# Reading a nanobody's grip on the head completion nuclease, one edit at a time

The surface this nanobody covers is a mixed one. Most of it is the exposed face of several strands, bordered by loops and by the end of a helix. Acidic residues sit on one loop, lysines and an arginine line the strands, and greasy patches lie between the charges. A good partner has to answer all three. The target is the head completion nuclease, and the sequence shown may be one domain of it. Nothing here was tested in a laboratory: the structures and the effects on binding alike are a model's predictions.

Target sequence: MAGRNTIKTKFECRNPAKYVGDPSNIICRSSWERFFASNLDNNPQVEKWASEEIAIKYVSPKDGEVHRYFVDFLVKFKSGKVVLVEVKPFGQTQPPQKPKKNSNKAVARYHEEYMTFAVNQAKWHAAREFCKRNGFTFEVVTENELRKLGMPI

Starting nanobody sequence: EVQLQASGGGFVQPGGSLRLSCAASGATSRSRTAGWFRQAPGKEREFVSAIYLKIDGIHYYADSVKGRFTISRDNSKNTVYLQMNSLRAEDTATYYCAWARYITTDHDYDYWGQGTQVTVSS

Predicted structure:
């Protein structure tokens, strides 16, 4: 993914009154999350937003146990609409391609990638159900949406 | 280090109303969600309602109480309320308030009150 880095950085918001939580301790875990947070901070139609403040329970397909998932953002617009947002590369929203060869290494890598995909799908299913119960909208934002917001990627 | 005091329970006839209060003290600035739960004798504790403490107009209800119960808050008093209308015998339970450090609905509450008894009987 050109232009994406996953270095954790502290986000300095210009409109701290809009942020839910401690605005001096906002951590962005990728350049994509930083760009999205900057857009929320600057958007006059956004009344309130939060980063990693929403905990959603899901059952992991890895172990069958209940885990917590922290959604990247919560956004409340002045219209009253609430959107939960996960920022993710488009490729990670799709099932991995089956290996061309059946070597032990290729099969093991495919299984690992498929398990990551399955965990993400379980998380997002739980997030959609959470949103349905609360009258919220759940969105996965990929590079496609970030480009529309003006990110040069 | 949040202490919660639930109050307002009592004895009421079916169709009646009660208003529960949950006053919070201590280090409340990190708290994001307040909720109400209830437990009848011999039953598991069940979720009733939740409200976000830092975002206006966001609240959540269990299906069994929608339209009859209303959750609200007064942040100047660090207090959350549960207005219970059209009460039914099946609403009889000990009601617990709880506060969470994260935005949540029915899970991962960090602080719990002692509970207040609600009895709905003819």
């Amino acid at each position: 993914m050109a232009g994406r880095n996953t270095i954790k950085t502290k986000f300095e918001c210009r409109n701290p009154a809009k942020y839910v939580g401690d605005p001096s301790n906002i951590i962005c875990r990728s350049s994509w999350e930083r760009f999205f947070a900057s857009n929320l901070d600057n958007n006059p139609q956004v009344e309130k937003w939060a980063s990693e403040e929403i905990a959603i329970k899901y059952v992991s397909p890895k172990d069958g146990e209940v885990h917590r998932y922290f959604v990247d953002f919560l956004v409340k617009f002045k219209s009253g609409k609430v959107v939960l947002v996960e920022v993710k590369p488009f490729g990670q929203t799709q099932p991995p391609q089956k290996p061309k060869k059946n070597s032990n290494k290729a099969v093991a890598r495919y299984h690992e990638e498929y398990m990551t995909f399955a965990v993400n799908q379980a998380k997002w299913h739980a997030a959609r159900e959470f949103c349905k119960r609360n009258g919220f909208t759940f969105e996965v934002v990929t590079e496609n949406e970030l480009r529309k917001l003006g990110m040069p990627i | 280090e949040v202490q919660l005091q639930a109050s307002g329970g009592g004895f009421v006839q079916p169709g009646g109303s009660l208003r529960l209060s949950c006053a919070a003290s201590g280090a409340t600035s990190r708290s994001r969600t307040a909720g109400w739960f209830r437990q009848a004798p011999g039953k598991e504790r069940e979720f009733v309602s939740a409200i976000y403490l830092k975002i206006d107009g966001i609240h959540y209800y269990a299906d069994s109480v929608k339209g009859r119960f209303t959750i609200s808050r007064d942040n100047s008093k660090n207090t959350v309320y549960l207005q219970m209308n059209s009460l039914r015998a099946e609403d009889t339970a000990t009601y617990y308030c709880a506060w969470a450090r994260y935005i949540t609905t029915d899970h991962d509450y960090d602080y719990w009150g002692q509970g207040t008894q609600v009895t709905v009987s003819s």

Residues are numbered straight along each chain, not by an antibody scheme. In the starting model, the binder's CDR1 offers Arg30 and Arg32, both in salt bridges with the target's Glu53. CDR2 lays Lys54 and Ile55 over Val20, and Tyr52 and Ile58 against Phe136. CDR3 does the central work: Tyr102 covers Ala55 and Phe70, Ile103 pairs backbone to backbone with Glu53 and Ala55, Thr105 rests on Phe130, and Asp108 forms a salt bridge with Arg68.

Each step below edits the best design so far, called the baseline. An edit is carried forward only if the result ranks higher.

## Step 1: Y102R

This edit swapped an aromatic residue in the binder's CDR3 for a long, positively charged one. It ranked lower than the baseline, which stayed as it was. Tyr102 had been lying against the target's Ala55 and Phe70. For Arg102 the model gave no reliable placement, so the new contacts can't be read. A likely reason is that arginine gives up the aromatic ring that suited Phe70, and brings a positive charge into the neighborhood of the target's Arg68.

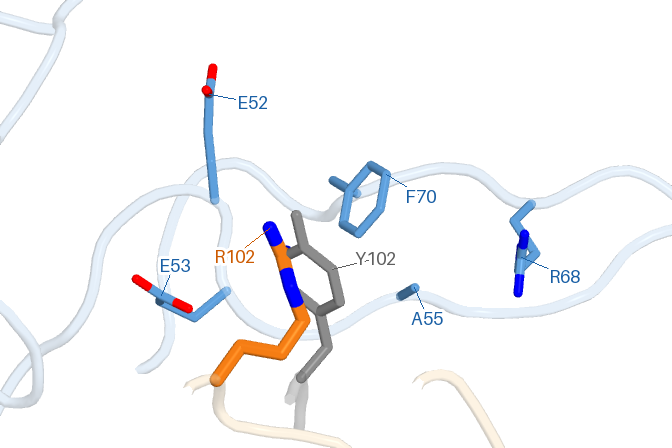
Y102R, with the old side chain in gray, the new one in orange and the target's residues, including Ala55, Arg68 and Phe70, in blue. Only one of the repeated predictions is pictured each time, with dashes for its possible hydrogen bonds; the text goes by what most predictions agree on, which may be fewer bonds.

## Step 2: I103L + D108N

Two CDR3 residues changed together here, both to close relatives: isoleucine to leucine, and aspartate to its uncharged counterpart, asparagine. The pair was predicted to bind worse, and the baseline was kept. Ile103 had paired with the backbone of Glu53 and Ala55 while its side chain touched Glu53, Ile54 and Leu74. Asp108 had held Arg68 through a salt bridge. Neither new side chain was placed with certainty. Asparagine can't supply the negative charge that Arg68 had been matched with, which may have contributed, but the two edits can't be separated.

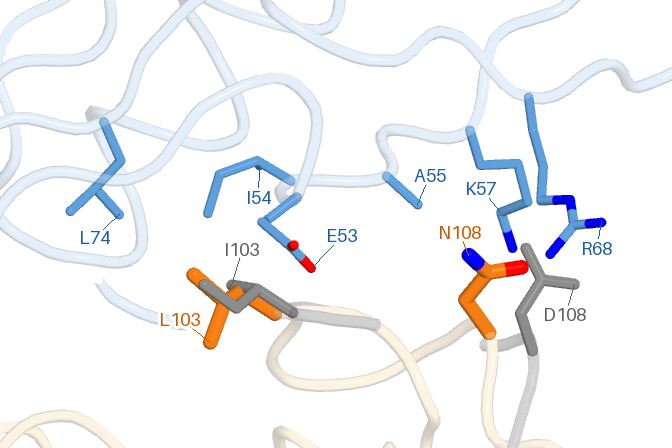
I103L and D108N, shown with target residues Glu53, Ile54, Ala55, Lys57, Arg68 and Leu74.

## Step 3: R32F

In CDR1, the positively charged Arg32 became phenylalanine. The result was a poorer predicted binder, so the baseline did not change. Arg32 had formed a salt bridge with the target's Glu53, while the position of Phe32 was left unsettled by the model. Phenylalanine is large and greasy but carries no charge, so the simplest inference is that Glu53 lost a partner of opposite charge.

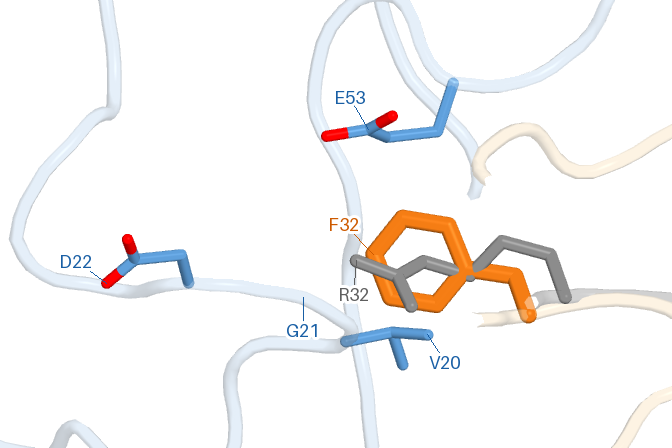
R32F, shown with target residues Val20, Gly21, Asp22 and Glu53.

## Step 4: R32T

The same CDR1 position was now given threonine, a small polar residue. This too ranked lower, and the baseline carried on unchanged. The salt bridge from Arg32 to Glu53 was again the contact at stake, and the model offered no dependable view of what Thr32 does instead. Threonine is polar yet uncharged, and much shorter than arginine. Like phenylalanine, it can't answer the charge on Glu53, which probably matters more than whether the replacement is greasy or polar.

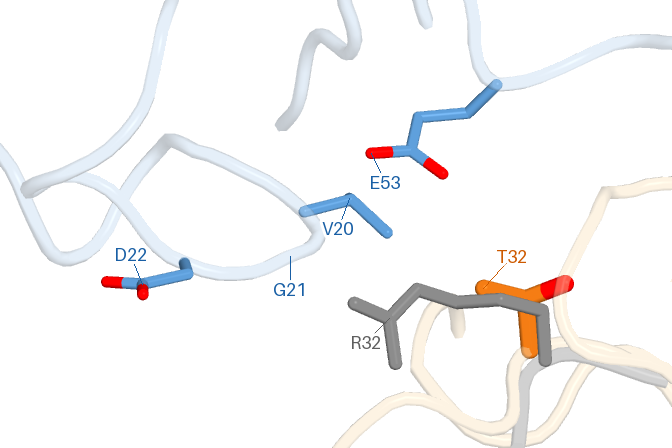
R32T, shown with target residues Val20, Gly21, Asp22 and Glu53.

## Step 5: R32H + I103Y

This step paired histidine at position 32 in CDR1 with tyrosine at position 103 in CDR3. Together they were predicted to bind far worse, and both were dropped. Before the edits, Arg32 bridged to Glu53, and Ile103 paired with the backbone of Glu53 and Ala55 while reaching Ile54 and Leu74. Neither replacement settled into a trustworthy position. Histidine is shorter than arginine and often uncharged, so a weaker answer to Glu53 is plausible, but this step can't say how much of the loss belongs to either edit.

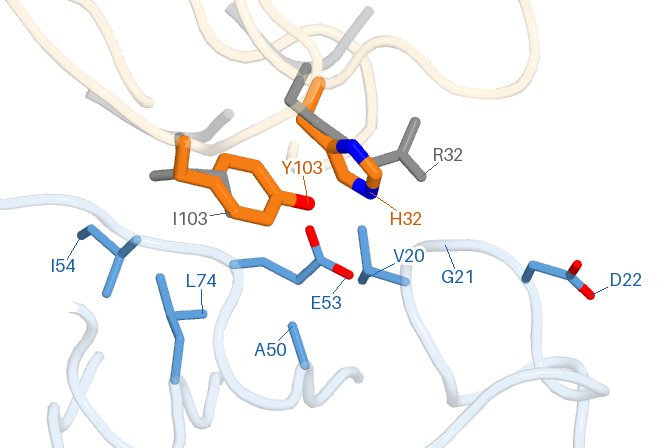
I103Y and R32H, shown with target residues including Val20, Glu53, Ile54 and Leu74.

## Step 6: K54A + Y102R

Here Lys54 in CDR2 was trimmed to alanine, and arginine returned at position 102 in CDR3. The double edit ranked lower, leaving the baseline in place. Lys54 had lain along the target's Val20, and Tyr102 had covered Ala55 and Phe70. The model was unsure of both new side chains. Y102R had already ranked lower by itself, so the result is no surprise, and it says little about Lys54. Alanine has less side chain to lay over Val20, but any cost of that is hidden here.

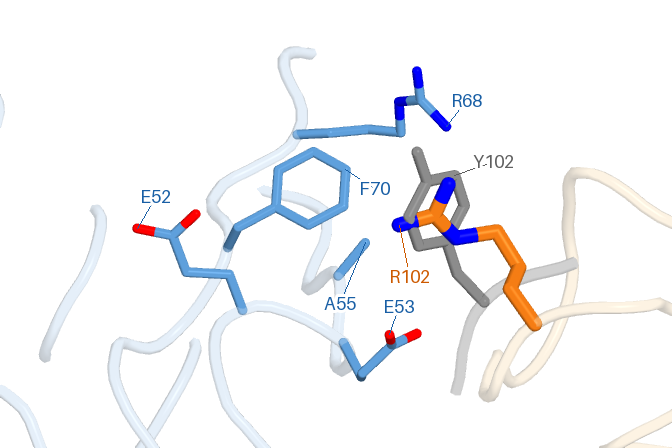
Y102R, shown with target residues Glu52, Glu53, Ala55, Arg68 and Phe70.

## Step 7: H107K

His107, late in CDR3, was replaced by lysine. The edit was expected to reduce affinity by a large margin, and the baseline was retained. The histidine side chain had hydrogen-bonded to the backbone of the target's Ala55 and Lys57, and had rested against Ile56 and Lys57. No clear position emerged for Lys107. The likeliest problem is charge: the edit sets a lysine where the old side chain had met the target's own Lys57.

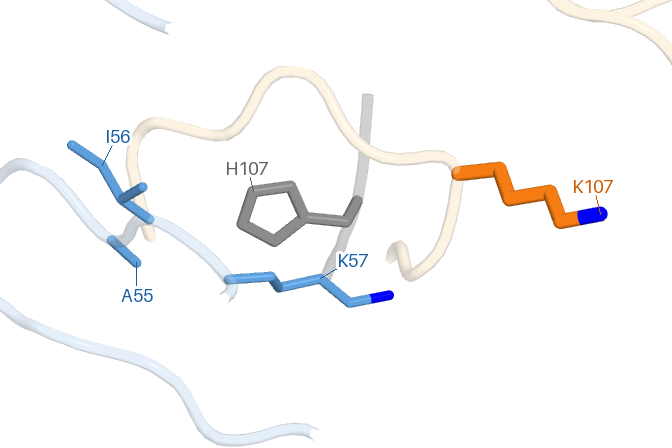
H107K, shown with target residues Ala55, Ile56 and Lys57.

## Step 8: I55Y + D106S

Ile55 in CDR2 became tyrosine, and Asp106 in CDR3 became serine. The combination ranked far lower, and neither edit was kept. Ile55 had been tucked against the target's Val20 and Leu74, whereas Asp106 had only a marginal contact with Lys57. The modelled positions of both new residues were uncertain. Tyrosine is bulkier than isoleucine and may not fit the same greasy spot, but serine also removes a negative charge near a lysine, so the blame can't be assigned.

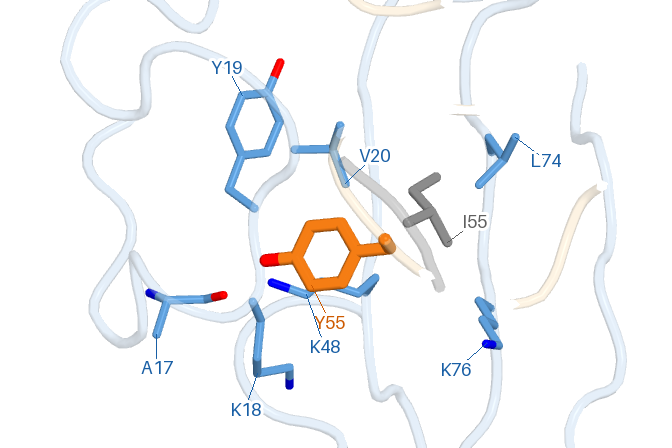
I55Y, with the variant laid onto the earlier design's pose, near target residues including Val20, Lys48, Leu74 and Lys76.

## Step 9: I58V

This was the gentlest of changes: Ile58 in CDR2 lost a single carbon to become valine. Even so, it was predicted to bind worse than the baseline, which remained. Ile58 had pressed against the target's Phe136, and the model could not firmly place Val58. Both residues are greasy, so the character of the contact should have survived. What shrank was its size, and a slightly smaller side chain probably covers less of the phenylalanine.

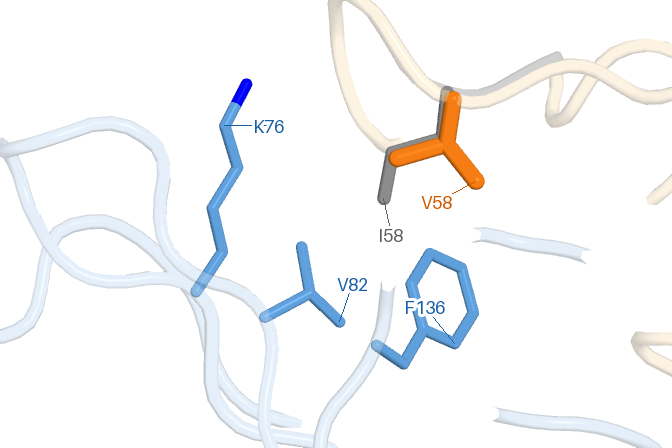
I58V, shown with target residues Lys76, Val82 and Phe136.

## Step 10: D56W + T105M

A bulky tryptophan replaced Asp56 in CDR2, while methionine replaced Thr105 in CDR3. The pair was a far poorer predicted binder, and the baseline stood. The backbone of Asp56 had hydrogen-bonded to the target's Lys76, and Thr105 had touched Phe130. Neither new side chain could be located with assurance. Tryptophan is much larger than aspartate and might have disturbed the loop, but with two edits at separate sites that remains a guess.

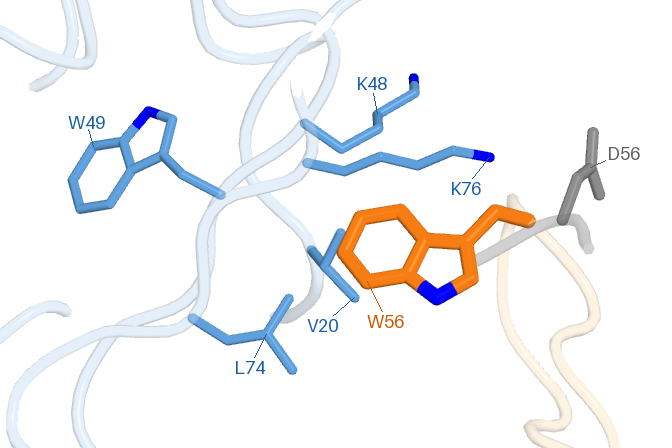
D56W, shown with target residues Val20, Lys48, Trp49, Leu74 and Lys76.

## Step 11: T105D

Thr105 was edited again, this time alone and to aspartate. The design ranked far higher and became the new baseline. Threonine had only rested on the target's Phe130. Asp105 kept that contact and added a salt bridge with Arg133 and a hydrogen bond to Asn134, both on the same helix. The salt bridge between the binder's Arg30 and Glu53 disappeared, evidently a price worth paying in the model. The natural inference is charge matching: a short acidic side chain now faces an arginine that the starting design had left without a partner.

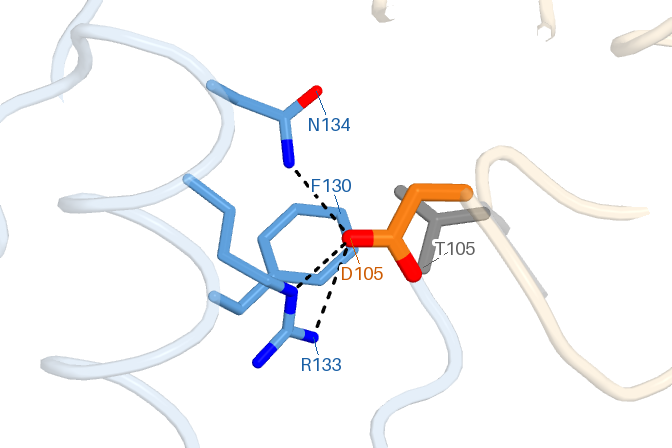
T105D, shown with target residues Phe130, Arg133 and Asn134.

## Step 12: Y102R

Arginine at position 102 was tried once more, now alongside Asp105. It ranked far lower, and tyrosine stayed. In this baseline Tyr102 touched the target's Glu53, Ala55 and Phe70. This time the new side chain could be followed: Arg102 hydrogen-bonded to the backbone of Glu52 and still reached Phe70, but lost Glu53 and Ala55 and came close to Arg68. Nearby, His107 gained contact with Ala55, and Asp108 a salt bridge with Arg68. These gains did not rescue the ranking, probably because two positive charges now sat near each other where an aromatic ring had been.

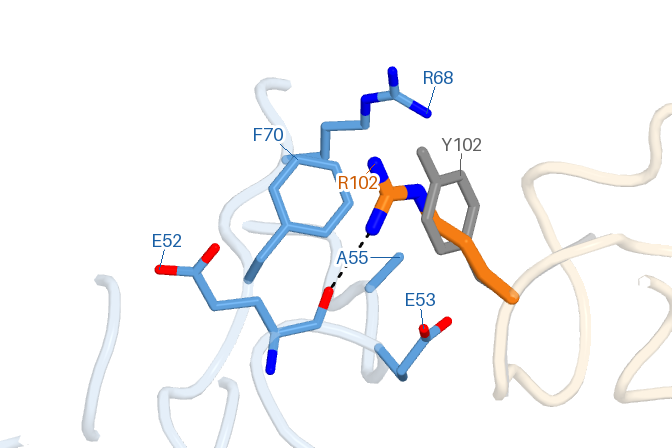
Y102R on the Asp105 design, shown with target residues Glu52, Glu53, Ala55, Arg68 and Phe70.

## Step 13: D108S

Asp108, near the end of CDR3, was cut down to serine. The change was expected to reduce affinity greatly, so aspartate was kept. Asp108 had been resting against the target's Arg68; Ser108 made only glancing contact with Arg68 and Lys57. The hydrogen bond from the His107 side chain to the backbone of Ala55 was lost as well. Serine is smaller and uncharged, so it likely has little to offer two positively charged neighbors.

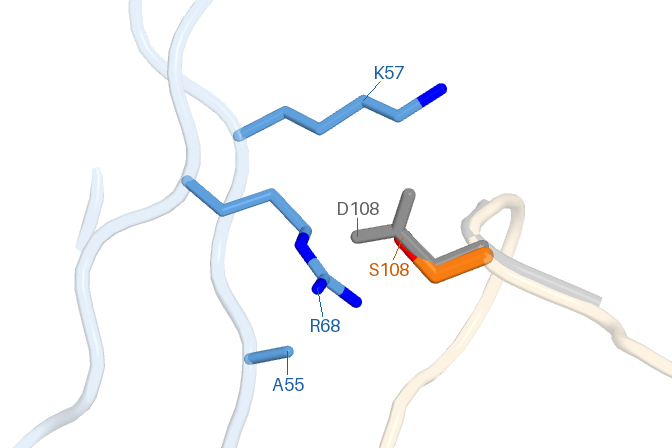
D108S, shown with target residues Ala55, Lys57 and Arg68.

## Step 14: I103Y

Tyrosine returned at position 103 in CDR3, this time with Arg32 intact. It was predicted to bind better than the baseline and was carried forward. Ile103 had touched Glu53, Ile54 and Leu74. Tyr103 kept all three, retained the backbone pairing with Glu53 and Ala55, and added Val20. The binder's Arg32 also came to rest on Val20 and Glu53. There were losses: His107 let go of Ala55 and Lys57, and Asp108 no longer rested on Arg68. The larger aromatic side chain probably helps by covering more of the greasy surface.

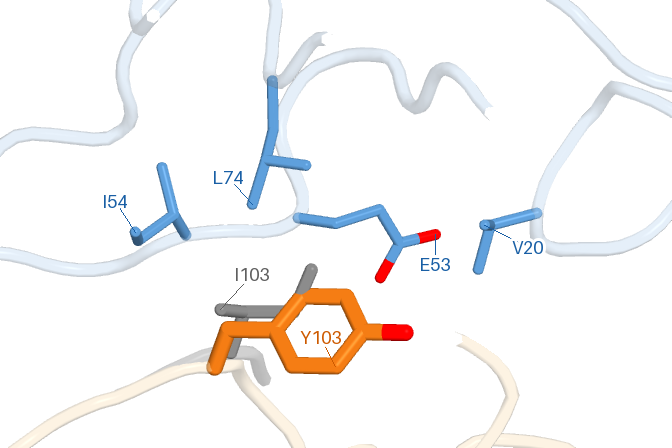
I103Y, shown with target residues Val20, Glu53, Ile54 and Leu74.

## Step 15: D56G

Asp56 in CDR2 was reduced to glycine, which has no side chain. The design ranked lower, and Asp56 remained. On paper the edit had something to recommend it, since Asp56 sat close to the target's Glu47, another negative charge. The backbone hydrogen bond to Lys76 also survived. Farther away, Tyr60 lost its contacts with Asn134 while Tyr52 gained a hydrogen bond to it. These contacts don't clearly explain the drop; glycine's extra flexibility in the loop is one possibility.

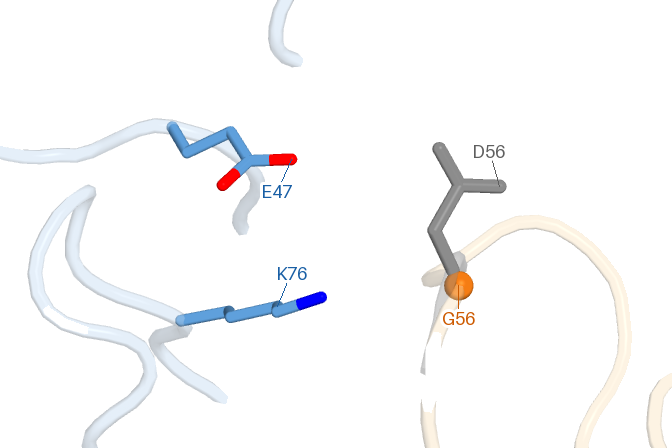
D56G, shown with target residues Glu47 and Lys76.

## Step 16: T104Q + D106Y

Two CDR3 residues changed: Thr104 to glutamine and Asp106 to tyrosine. The pair was expected to enhance affinity, and both edits joined the baseline. Position 104 had little contact with the target before or after. Position 106 changed more: Asp106 had rested on Lys57, whereas Tyr106 lay against both Ala55 and Lys57 and hydrogen-bonded to Arg68. The binder's Arg101 also gained a salt bridge with Glu53. Tyrosine's greater size and its polar hydroxyl suit such a mixed spot, though the step alone can't rule out a share for Gln104.

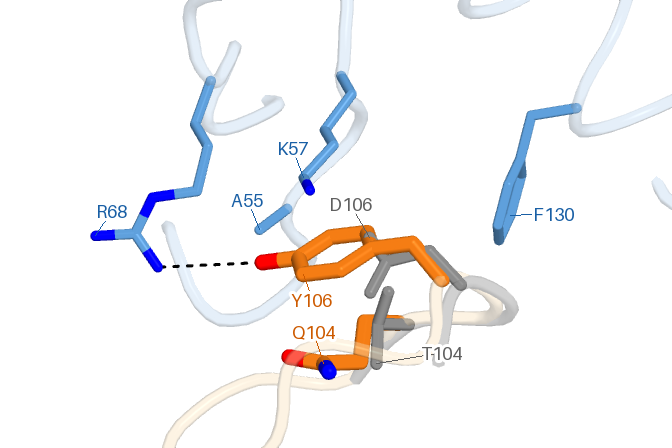
D106Y and T104Q, shown with target residues Ala55, Lys57, Arg68 and Phe130.

## Step 17: Y106E

The new Tyr106 was exchanged for glutamate, with Gln104 left in place. This ranked far lower, and tyrosine was kept. An acid might seem a fair choice beside Lys57 and Arg68, yet Glu106 held no lasting contact with the target. Arg101 lost its salt bridge with Glu53, Arg32 its contact with the same residue, and Asp105 its hydrogen bond to Asn134. Small gains by Tyr52, Ile55 and His107 did not make up for this. It seems that charge alone can't replace the broad aromatic side chain here.

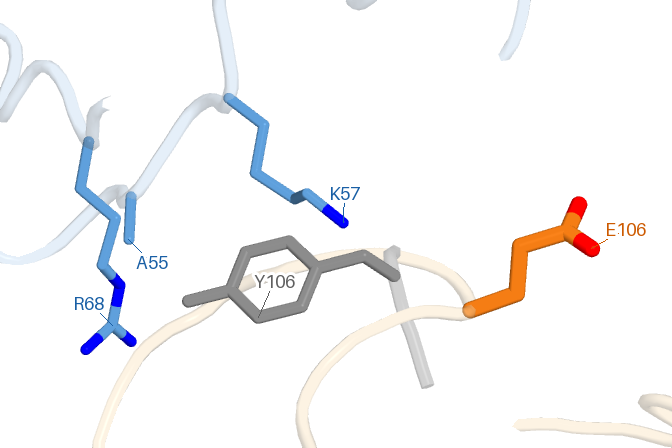
Y106E, shown with target residues Ala55, Lys57 and Arg68.

## Step 18: Y102A

Finally, Tyr102 was cut back to alanine, removing the ring without adding a charge. The edit was predicted to bind far worse, and the baseline held. Tyr102 had by now been touching Glu53, Ala55, Arg68 and Phe70, and the model gave no firm position for Ala102. Because alanine brings no charge to clash with Arg68, the result suggests that losing the aromatic side chain is costly in itself.

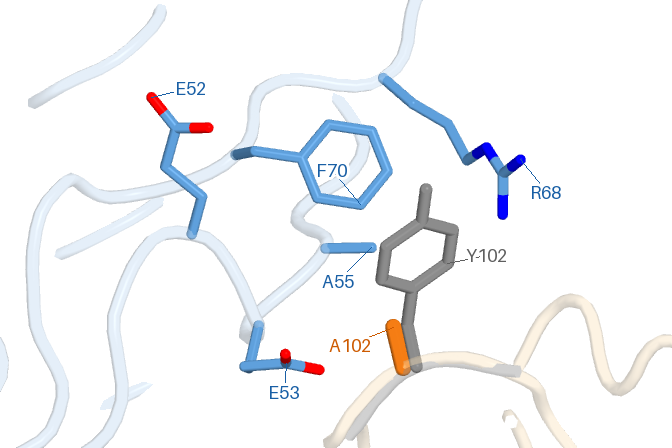
Y102A, shown with target residues Glu52, Glu53, Ala55, Arg68 and Phe70.

## The best design

The best design carries I103Y, T104Q, T105D and D106Y, four neighboring edits in CDR3. It ranked far higher than the starting nanobody.

Final nanobody sequence: EVQLQASGGGFVQPGGSLRLSCAASGATSRSRTAGWFRQAPGKEREFVSAIYLKIDGIHYYADSVKGRFTISRDNSKNTVYLQMNSLRAEDTATYYCAWARYYQDYHDYDYWGQGTQVTVSS

In its model, Arg32 and Arg101 both form salt bridges with the target's Glu53, Asp105 holds Arg133, and Asp108 now pairs with Lys57.

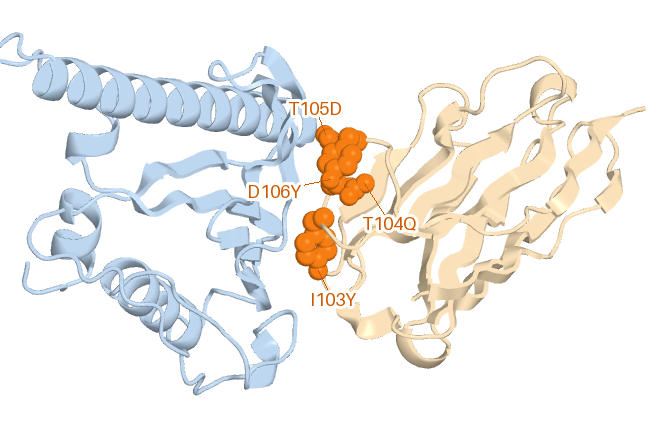
The whole final complex, with the target in pale blue, the binder in pale orange and the side chains that differ from the start as orange spheres.

## What this target wants from a binder

The predictions favor a CDR3 that alternates aromatic and acidic side chains. Position 102 calls for a tyrosine over Ala55 and Phe70: arginine and alanine each ranked lower there. Position 103 favors tyrosine over isoleucine, at least with Arg32 and Asp105 present. Position 106 also favors tyrosine, clearly so over glutamate; its advantage over the original aspartate was seen only together with T104Q.

Acids belong where the target is positive. Asp105, facing Arg133, was the clearest single gain, and Asp108, near Lys57 and Arg68, fared much better than serine. At position 107, lysine is best avoided, although the histidine's own contacts weakened as the design improved.

Glu53 asks for the opposite charge. Arg32 supplies it, and phenylalanine and threonine both ranked lower in its place; histidine did too, but only alongside another edit.

In CDR2 the predictions favor leaving things alone. Ile58 outranked even valine against Phe136, and Asp56 outranked glycine despite its proximity to Glu47. Lys54 and Ile55 were edited only in combination, so their value is likely but not isolated.

The broader lesson is to match charge where the target shows a clear partner, to spend aromatic bulk on the greasy and mixed patches between, and to avoid placing positive charge beside Arg68 or Lys57.